# Substitutions in a minibinder against a YhcH/YjgK/YiaL family protein

A proline sits in a surface loop of the target, a YhcH/YjgK/YiaL family protein from Bdellovibrionales, just before the chain straightens into a strand. An 80-residue minibinder is modelled against this loop and strand. None of the binders described here has been made or tested, so all structures and binding effects are predictions.

Target sequence: MILDRIENHCRYPLGSAWNQAFDFLKTLSPETPEGRYDLLDEDRMFAMVMSYEPLQKEKGRPEAHNTYVDIQSTLSSIEGMYIYDRKELEIQSSYDSMKDVEFFAQNGAHEHFICVAPGEFAVFFATDAHMPQMRVPGINDLIKKVVVKVHKDLLTPNL

Starting binder: MDFIEILARLYRELKRLLRGNRRDEVLDAARDLADELGLEVRKAYFDEDRSRLYVKLRAPDGIVVEFWIDYPDDDDDFRR

Co-folded model of the target and the binder:
Amino acid sequence: MILDRIENHCRYPLGSAWNQAFDFLKTLSPETPEGRYDLLDEDRMFAMVMSYEPLQKEKGRPEAHNTYVDIQSTLSSIEGMYIYDRKELEIQSSYDSMKDVEFFAQNGAHEHFICVAPGEFAVFFATDAHMPQMRVPGINDLIKKVVVKVHKDLLTPNL
Amino acid sequence: MDFIEILARLYRELKRLLRGNRRDEVLDAARDLADELGLEVRKAYFDEDRSRLYVKLRAPDGIVVEFWIDYPDDDDDFRR
């Protein structure tokens, strides 16, 4: 996984789709309408803008993806997330190829907690299970976020 | 004004119109305002089952956006 500031995206030479994703992210604000934004060929790269209330850990469900790499950023408030090695989790809902998602049980696997604030981004590859929508202590504000879904084949080193 | 700012303006105006206008009036206003802002409305309709206005737009630079605007809602959301 990656956690960094948006301004540092150039540290990762992952190709033109990566650069286009960050060009898009830099245009966003708390005022950006919730919805789906098609960035490259409707299914190769797109973004979802959404809002939700933070949850207590017990309500969360770890998830992972096979086809798309997530680039997640926060537009308003701060989002907490738990991070796992996918192979250490027990599958709760088998992979759904239509939604590109697998859900896992919270089984006491080794975890890391991260916060994603405005101006920051996190990247989750197929081996990175993550549990979004987590409450950051002392913060109850509605979380507004963006998830850019990039087909994994578009994230290739090139010069 | 960039595309996201234009889109945010359209979104806010449609939310305002949904509070007091007939559905055909909202759809007409959506088309008129989008045209004024240089946006192409690809699709717009009311999803009665979910109590949502659906809008699909194309920007001059080719970005396509889809969004839903909720209006008076006791509908449960399966994402909870």
């Amino acid at each position: 996984m990656i956690l960094d500031r948006i301004e540092n995206h150039c540290r990762y030479p992952l190709g033109s789709a990566w650069n286009q994703a960050f060009d898009f992210l830099k245009t966003l604000s708390p005022e950006t309408p919730e919805g789906r934004y098609d960035l490259l060929d409707e299914d190769r790269m797109f973004a979802m803008v959404m809002s939700y209330e933070p949850l207590q850990k017990e309500k969360g469900r770890p998830e992972a993806h096979n086809t798309y790499v997530d680039i997640q950023s926060t537009l308003s408030s701060i989002e907490g997330m738990y991070i796992y090695d996918r192979k250490e989790l027990e599958i709760q809902s088998s992979y759904d190829s239509m939604k590109d998602v697998e859900f896992f049980a919270q089984n006491g696997a080794h975890e890391h907690f991260i916060c994603v604030a405005p101006g920051e981004f996190a990247v989750f590859f197929a081996t990175d299970a993550h549990m979004p929508q987590m409450r950051v202590p002392g913060i109850n504000d509605l979380i507004k976020k963006v998830v850019v879904k990039v087909h994994k084949d578009l994230l290739t080193p090139n010069l | 004004m960039d595309f996201i700012e234009i889109l945010a303006r359209l979104y806010r105006e449609l939310k305002r119109l949904l509070r007091g206008n007939r559905r055909d009036e909202v759809l007409d206003a959506a088309r008129d305002l989008a045209d004024e802002l240089g946006l192409e409305v690809r699709k717009a309709y009311f999803d009665e089952d979910r109590s949502r206005l659906y809008v699909k737009l194309r920007a001059p630079d080719g970005i396509v956006v889809e969004f839903w605007i909720d209006y008076p809602d006791d509908d449960d959301d399966f994402r909870r």

In the starting binder's first helix, Ile4 rests against target Leu28 and Thr32, Leu7 against target Pro33 and Tyr37, Ala8 lightly against target Glu31 and Pro33, and Tyr11 against target Pro33. The binder's third strand pairs with the target strand through backbone hydrogen bonds, from Val64 to target Asp38 and from Glu66 to target Arg36. Between them, binder Val65 lies against target Tyr37.

## Round 1: Tyr54Met

The Tyr54Met variant is predicted to bind the target better than the starting design. Position 54 is in the binder's second strand, where neither side chain keeps a contact with the target.

Elsewhere, binder Ile4, Phe67 and Trp68 gain packing against target Tyr37, Pro33 and Glu34, respectively, and binder Glu66 no longer sits near the like charge of target Asp38. The flexible methionine may let the binder settle differently on the site. Met54 is carried forward.

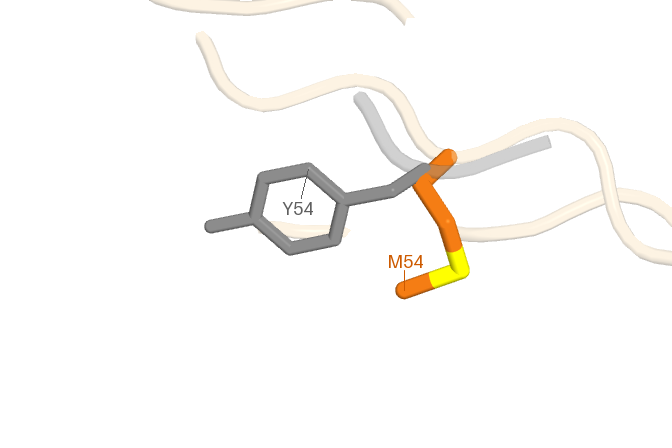
Tyr54Met, with the old side chain in gray and the new one in orange; target residues, blue in the close-ups, are too distant to appear here. Here and below, any dashes link polar atoms that lie close in one sampled model; the discussion ignores those that don't recur across predictions.

## Round 2: Ala8Glu

With Ala8Glu, the interface is expected to become stronger than in the best design so far. Alanine in the first helix only grazes target Glu31 and Pro33. Glutamate reaches into the target loop, hydrogen bonding to Ser29 and to both the side chain and backbone of Thr32, while packing against Glu31 and Thr32.

A carboxylate is a good acceptor for hydroxyl groups and backbone amides, which probably outweighs the loss of binder Ile4's contact with target Thr32. Glu8 is kept.

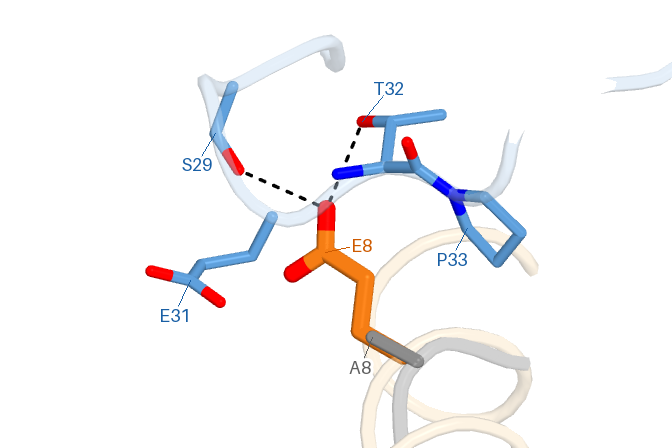
Ala8Glu beside target Ser29, Glu31, Thr32 and Pro33.

## Round 3: Tyr11His

The modelled complex bearing Tyr11His is likely about as tight as that of the best design so far. Histidine lies against target Pro33 as tyrosine does, suggesting that either flat ring can cover the proline from this helix position. The substitution is not adopted in this round.

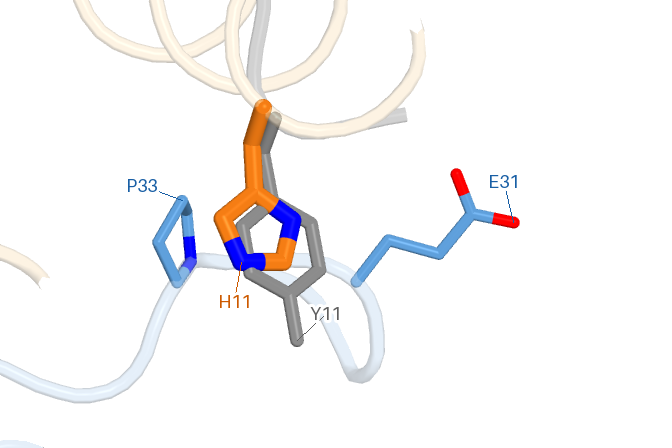
Tyr11His with target Glu31 and Pro33.

## Round 4: Phe3Met

As a result of Phe3Met, predicted affinity for the target falls. Neither residue at this position in the first helix has a lasting contact with the target, so the contacts do not explain the loss. The binder keeps Phe3.

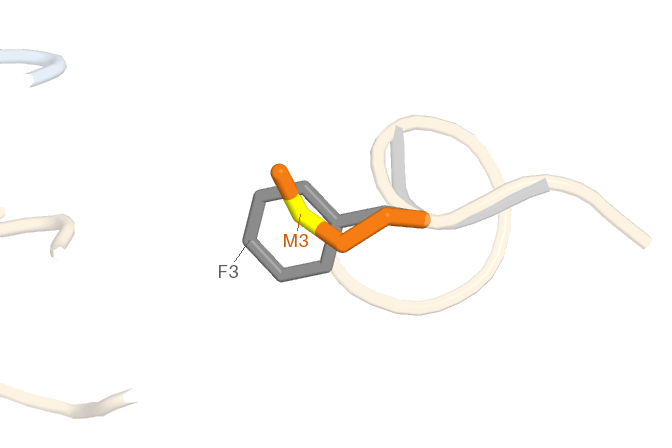
Phe3Met, with no target residue near enough to be drawn.

## Round 5: Leu7Gln

The Leu7Gln variant is predicted to bind far worse than the best design so far. Leucine extends from the first helix to target Pro33 and Tyr37, whereas the glutamine variant cannot be placed reliably on the target. A polar amide between these rings would plausibly shed water without finding hydrogen bonds to compensate. Leu7 stays.

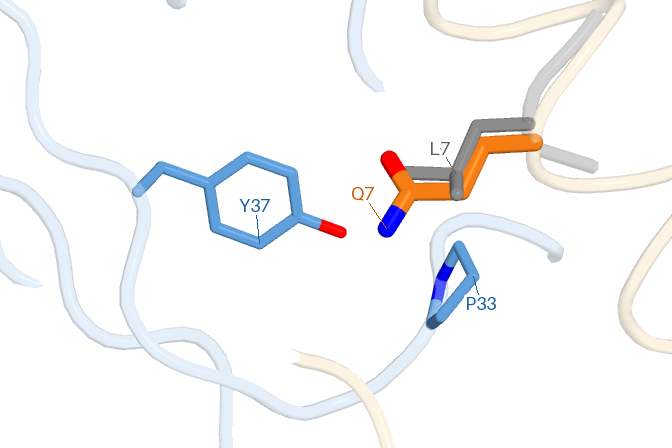
Leu7Gln, overlaid on the earlier design's pose, with target Pro33 and Tyr37.

## Round 6: Leu7Phe

With Leu7Phe, the interface is expected to become weaker. Phenylalanine still meets target Pro33 and Tyr37, but binder Ile4, Phe67 and Trp68 lose their respective contacts with target Leu28, Pro33 and Glu34.

The larger, rigid ring seems to prop the surfaces apart. Taken with the glutamine result, this suggests that size matters here as well as nonpolar character. Leucine is retained.

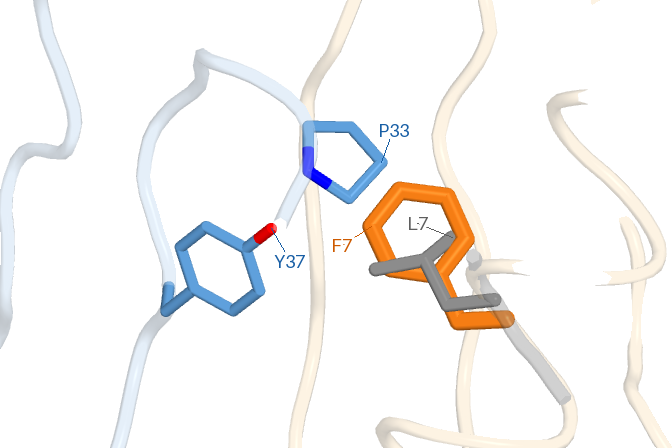
Leu7Phe with target Pro33 and Tyr37.

## Round 7: Ile63Met

The complex bearing Ile63Met is computed to be about as tight as that of the best design so far. Isoleucine in the third strand brushes target Asp38, while methionine rests against target Leu39. The new nonpolar contact brings no evident benefit, and the binder keeps Ile63.

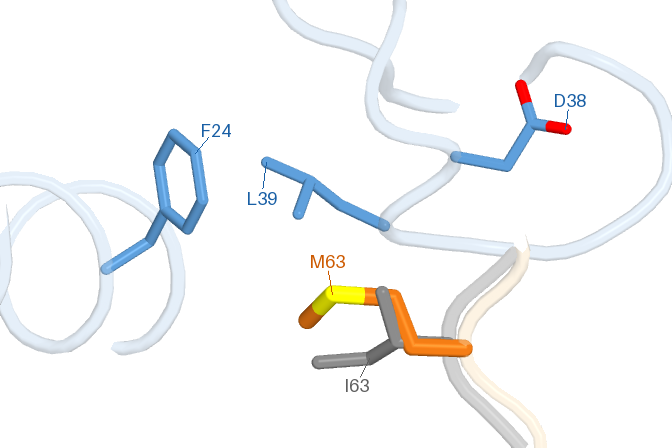
Ile63Met near target Phe24, Asp38 and Leu39.

## Round 8: Ile4Asn, Glu8Ala and Tyr11Val

As a result of Ile4Asn, Glu8Ala and Tyr11Val together, predicted affinity drops sharply. All lie in the first helix. Asn4 hydrogen bonds to target Thr27, including its backbone, but gives up isoleucine's packing against target Thr27, Leu28 and Tyr37. Ala8 touches target Glu31 without glutamate's hydrogen bonds, and Val11 still meets target Pro33.

Binder Phe67 and Trp68 also come away from target Pro33 and Glu34. Undoing the gain of round 2 probably contributes, but the loss cannot be divided among the substitutions. None is kept.

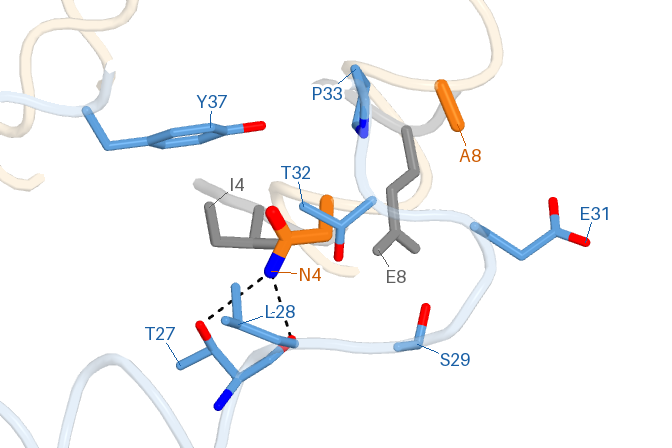
Ile4Asn and Glu8Ala among target Thr27, Leu28, Ser29, Glu31, Thr32, Pro33 and Tyr37.

## Round 9: Arg12Met, Val64Ile and Glu66Ser

The variant combining Arg12Met, Val64Ile and Glu66Ser is predicted to bind worse. Position 12 in the first helix has no persistent target contact before or after. In the third strand, Ile64 and Ser66 preserve the backbone hydrogen bonds to target Asp38 and Arg36. These unchanged contacts leave the decline unexplained, and the set is dropped.

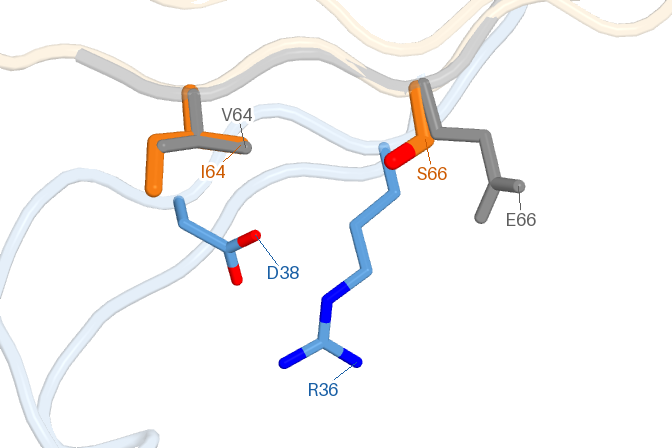
Val64Ile and Glu66Ser with target Arg36 and Asp38.

## Round 10: Ile4Gln

With Ile4Gln, the interface is expected to become much weaker. Isoleucine spans target Thr27, Leu28 and Tyr37, but glutamine holds only Thr27. One helical turn away, binder Glu8 also loses its packing and hydrogen bonds with target Thr32.

A branched nonpolar side chain at position 4 thus appears to cover this patch and also to hold the helix where the glutamate can reach the loop. Ile4 stays.

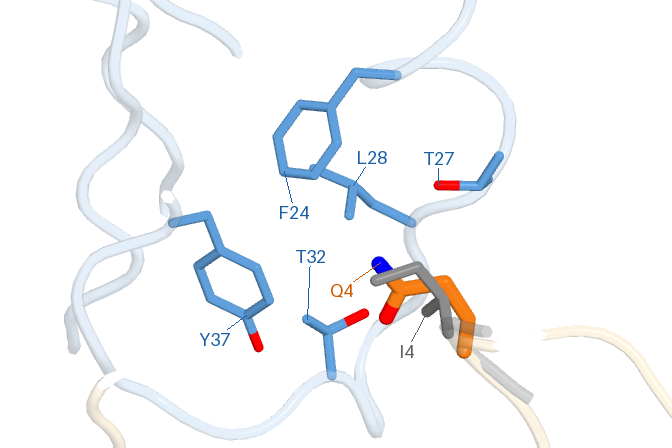
Ile4Gln with target Phe24, Thr27, Leu28, Thr32 and Tyr37.

## Round 11: Glu8Asn

The modelled complex bearing Glu8Asn is likely far looser than that of the best design so far. Asparagine retains only the packing against target Glu31, and the hydrogen bonds to target Ser29 and Thr32 disappear. Being shorter and neutral, it probably lacks both the reach and the acceptor strength of glutamate. Glu8 remains.

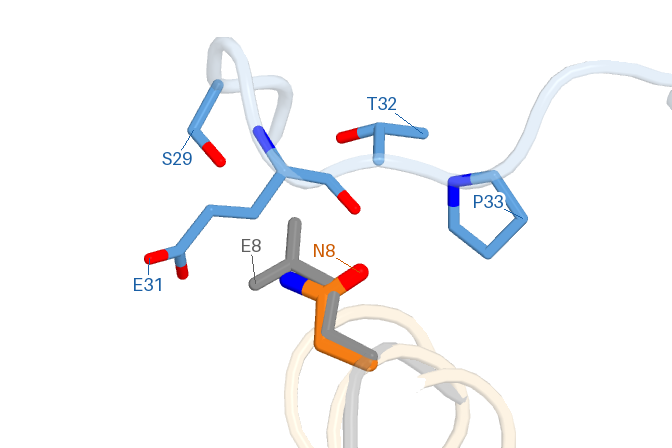
Glu8Asn with target Ser29, Glu31, Thr32 and Pro33.

## Round 12: Glu8Asp

As a result of Glu8Asp, much of the predicted affinity is lost. Where glutamate bonds to target Ser29 and Thr32, the aspartate variant yields no dependable binding arrangement. Aspartate has the same charge but is one methylene shorter, which suggests that the carboxylate must extend far enough from the helix to be useful. Glutamate is retained.

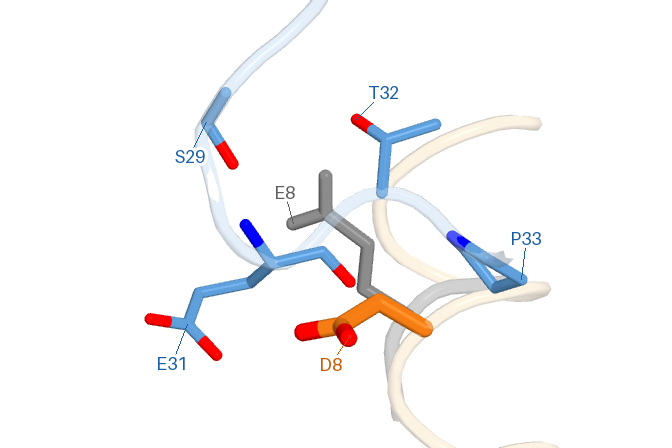
Glu8Asp shown with target Ser29, Glu31, Thr32 and Pro33.

## Round 13: Asp2Asn, Val65Thr and Trp68Arg

The variant carrying Asp2Asn, Val65Thr and Trp68Arg is predicted to bind far worse. Beforehand, binder Asp2, in a loop, skims target Thr27. In the third strand, Val65 contacts target Tyr37 and Trp68 covers target Glu34 and Gly35.

The variant's position on the target is too uncertain to assign new contacts. Making the strand's packing residues more polar is a plausible cause, although no substitution is isolated. All are discarded.

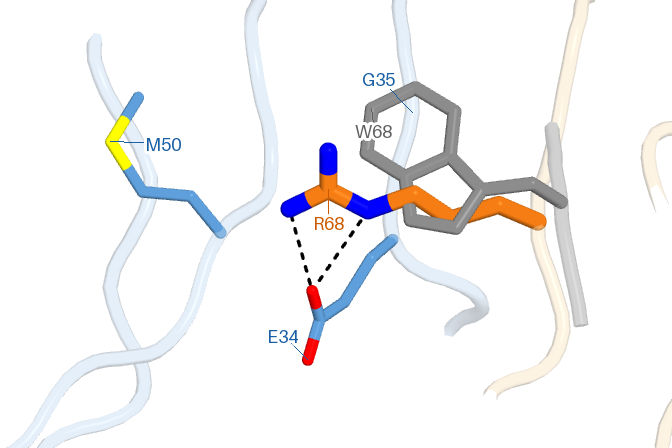
Trp68Arg with target Glu34, Gly35 and Met50.

## Round 14: Phe67Tyr

With Phe67Tyr, the interface is expected to weaken greatly. Either ring at this third-strand position touches target Pro33, but with tyrosine, binder Ile4 loses target Leu28 and binder Leu7 loses target Pro33. The added hydroxyl may fit poorly in these nonpolar surroundings and displace the first helix. Phe67 is kept.

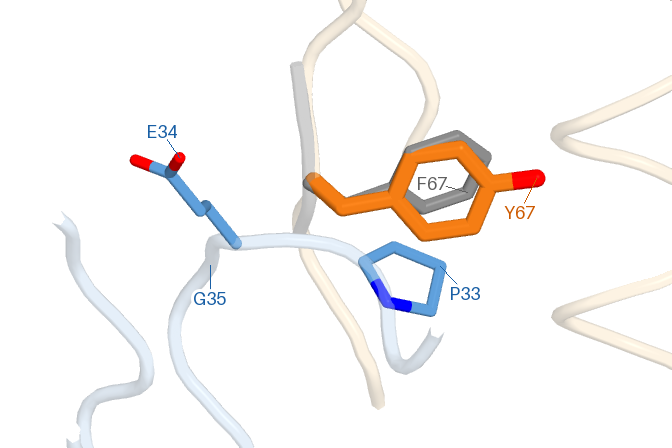
Phe67Tyr beside target Pro33, Glu34 and Gly35.

## Round 15: Val65Tyr

The complex bearing Val65Tyr is computed to be far looser than that of the best design so far. Valine fits against target Tyr37, while the tyrosine variant has no convincing placement. The much larger side chain may crowd that ring and hinder the strand pairing on either side. Val65 stays.

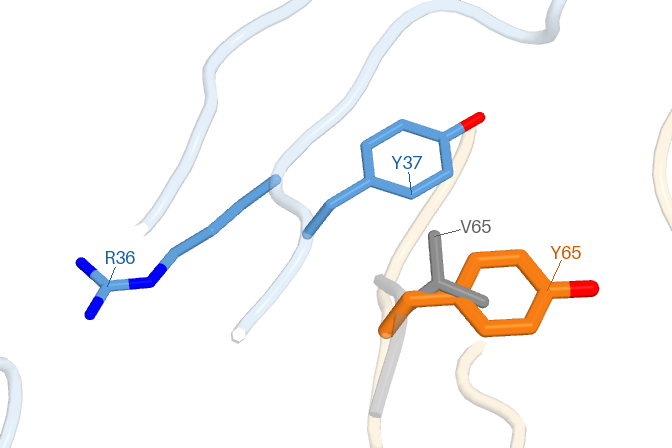
Val65Tyr with target Arg36 and Tyr37.

## Round 16: Glu8Gln

As a result of Glu8Gln, predicted affinity falls. Glutamine touches target Glu31 but makes none of glutamate's hydrogen bonds to target Ser29 and Thr32. Binder Ile4 also separates from target Thr27 and Leu28.

Glutamine matches glutamate in length and costs less than the shorter asparagine or aspartate, so the loop appears to favor reach and a carboxylate together. Glu8 is again retained.

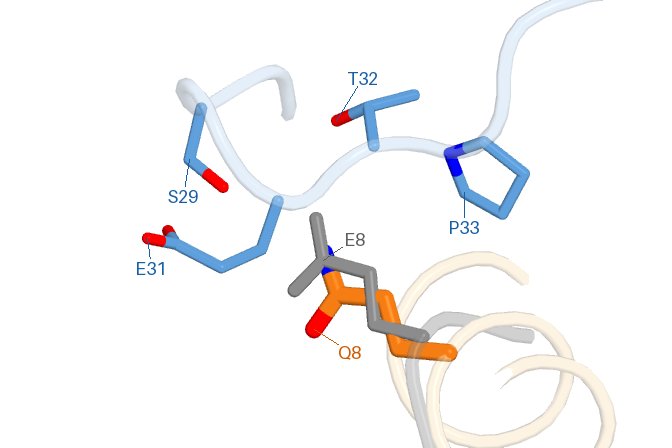
Glu8Gln next to target Ser29, Glu31, Thr32 and Pro33.

## Round 17: Tyr11His, Trp68Phe and Asp75Ala

The variant with Tyr11His, Trp68Phe and Asp75Ala is predicted to bind better than the best design so far. His11 maintains the contact with target Pro33. Phe68 covers target Glu34 and Gly35 as tryptophan does, and adds a backbone hydrogen bond with Glu34 that extends the strand pairing. Position 75, in the binder's third helix, has no stable target contact either way.

The smaller ring at position 68 may let the backbones approach. However, while Tyr11His alone makes little difference in round 3, neither of the others is tried alone, so the gain belongs to the set. All three are carried forward.

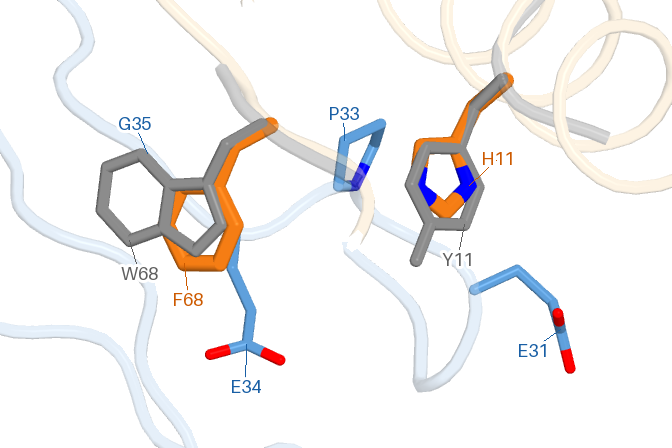
Trp68Phe and Tyr11His with target Glu31, Pro33, Glu34 and Gly35.

## Round 18: Leu53Phe

With Leu53Phe, the interface is expected to become neither stronger nor weaker. Consistent with this, neither side chain at this second-strand position engages the target in a sustained way. The binder keeps Leu53.

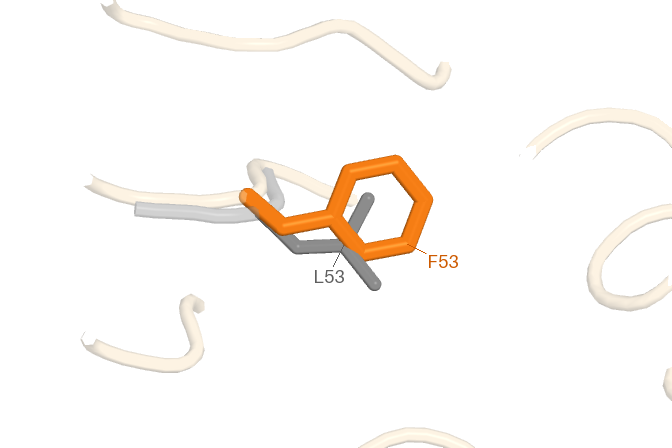
Leu53Phe, with no target residue close enough to show.

## The resulting design: Ala8Glu, Tyr11His, Tyr54Met, Trp68Phe and Asp75Ala

The best design overall comes from round 17. It is predicted to bind far better than the starting binder, and its interface is modelled with confidence.

Final binder: MDFIEILERLHRELKRLLRGNRRDEVLDAARDLADELGLEVRKAYFDEDRSRLMVKLRAPDGIVVEFFIDYPDDADDFRR

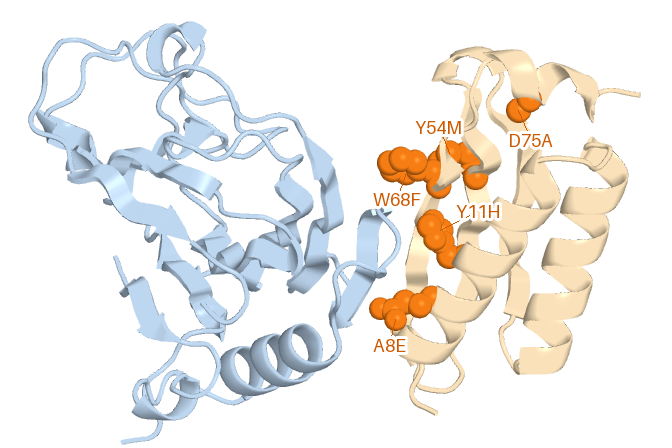
The whole final complex, with the target in pale blue, the binder in pale orange and the side chains that differ from the start as orange spheres.

## What the target wants from a binder

The predictions favor a helix and a strand that close around target Pro33 and Tyr37. On the binder's helix, they favor aliphatic side chains at Ile4 and Leu7, and glutamate at position 8 to reach target Ser29 and Thr32. Position 11 accepts tyrosine or histidine against the proline.

On the binder's strand, they favor backbone pairing from positions 64, 66 and 68 to target Asp38, Arg36 and Glu34, with a compact valine at 65 and phenylalanine at 67. Phe68 is favored in combination with His11 and Ala75. Binder residues without direct contacts also matter, with methionine preferred to tyrosine at 54 and phenylalanine to methionine at 3.

The predictions disfavor polar side chains at binder positions 4 and 7, large rings at 7 and 65, an added hydroxyl at 67, and shorter or uncharged replacements for Glu8.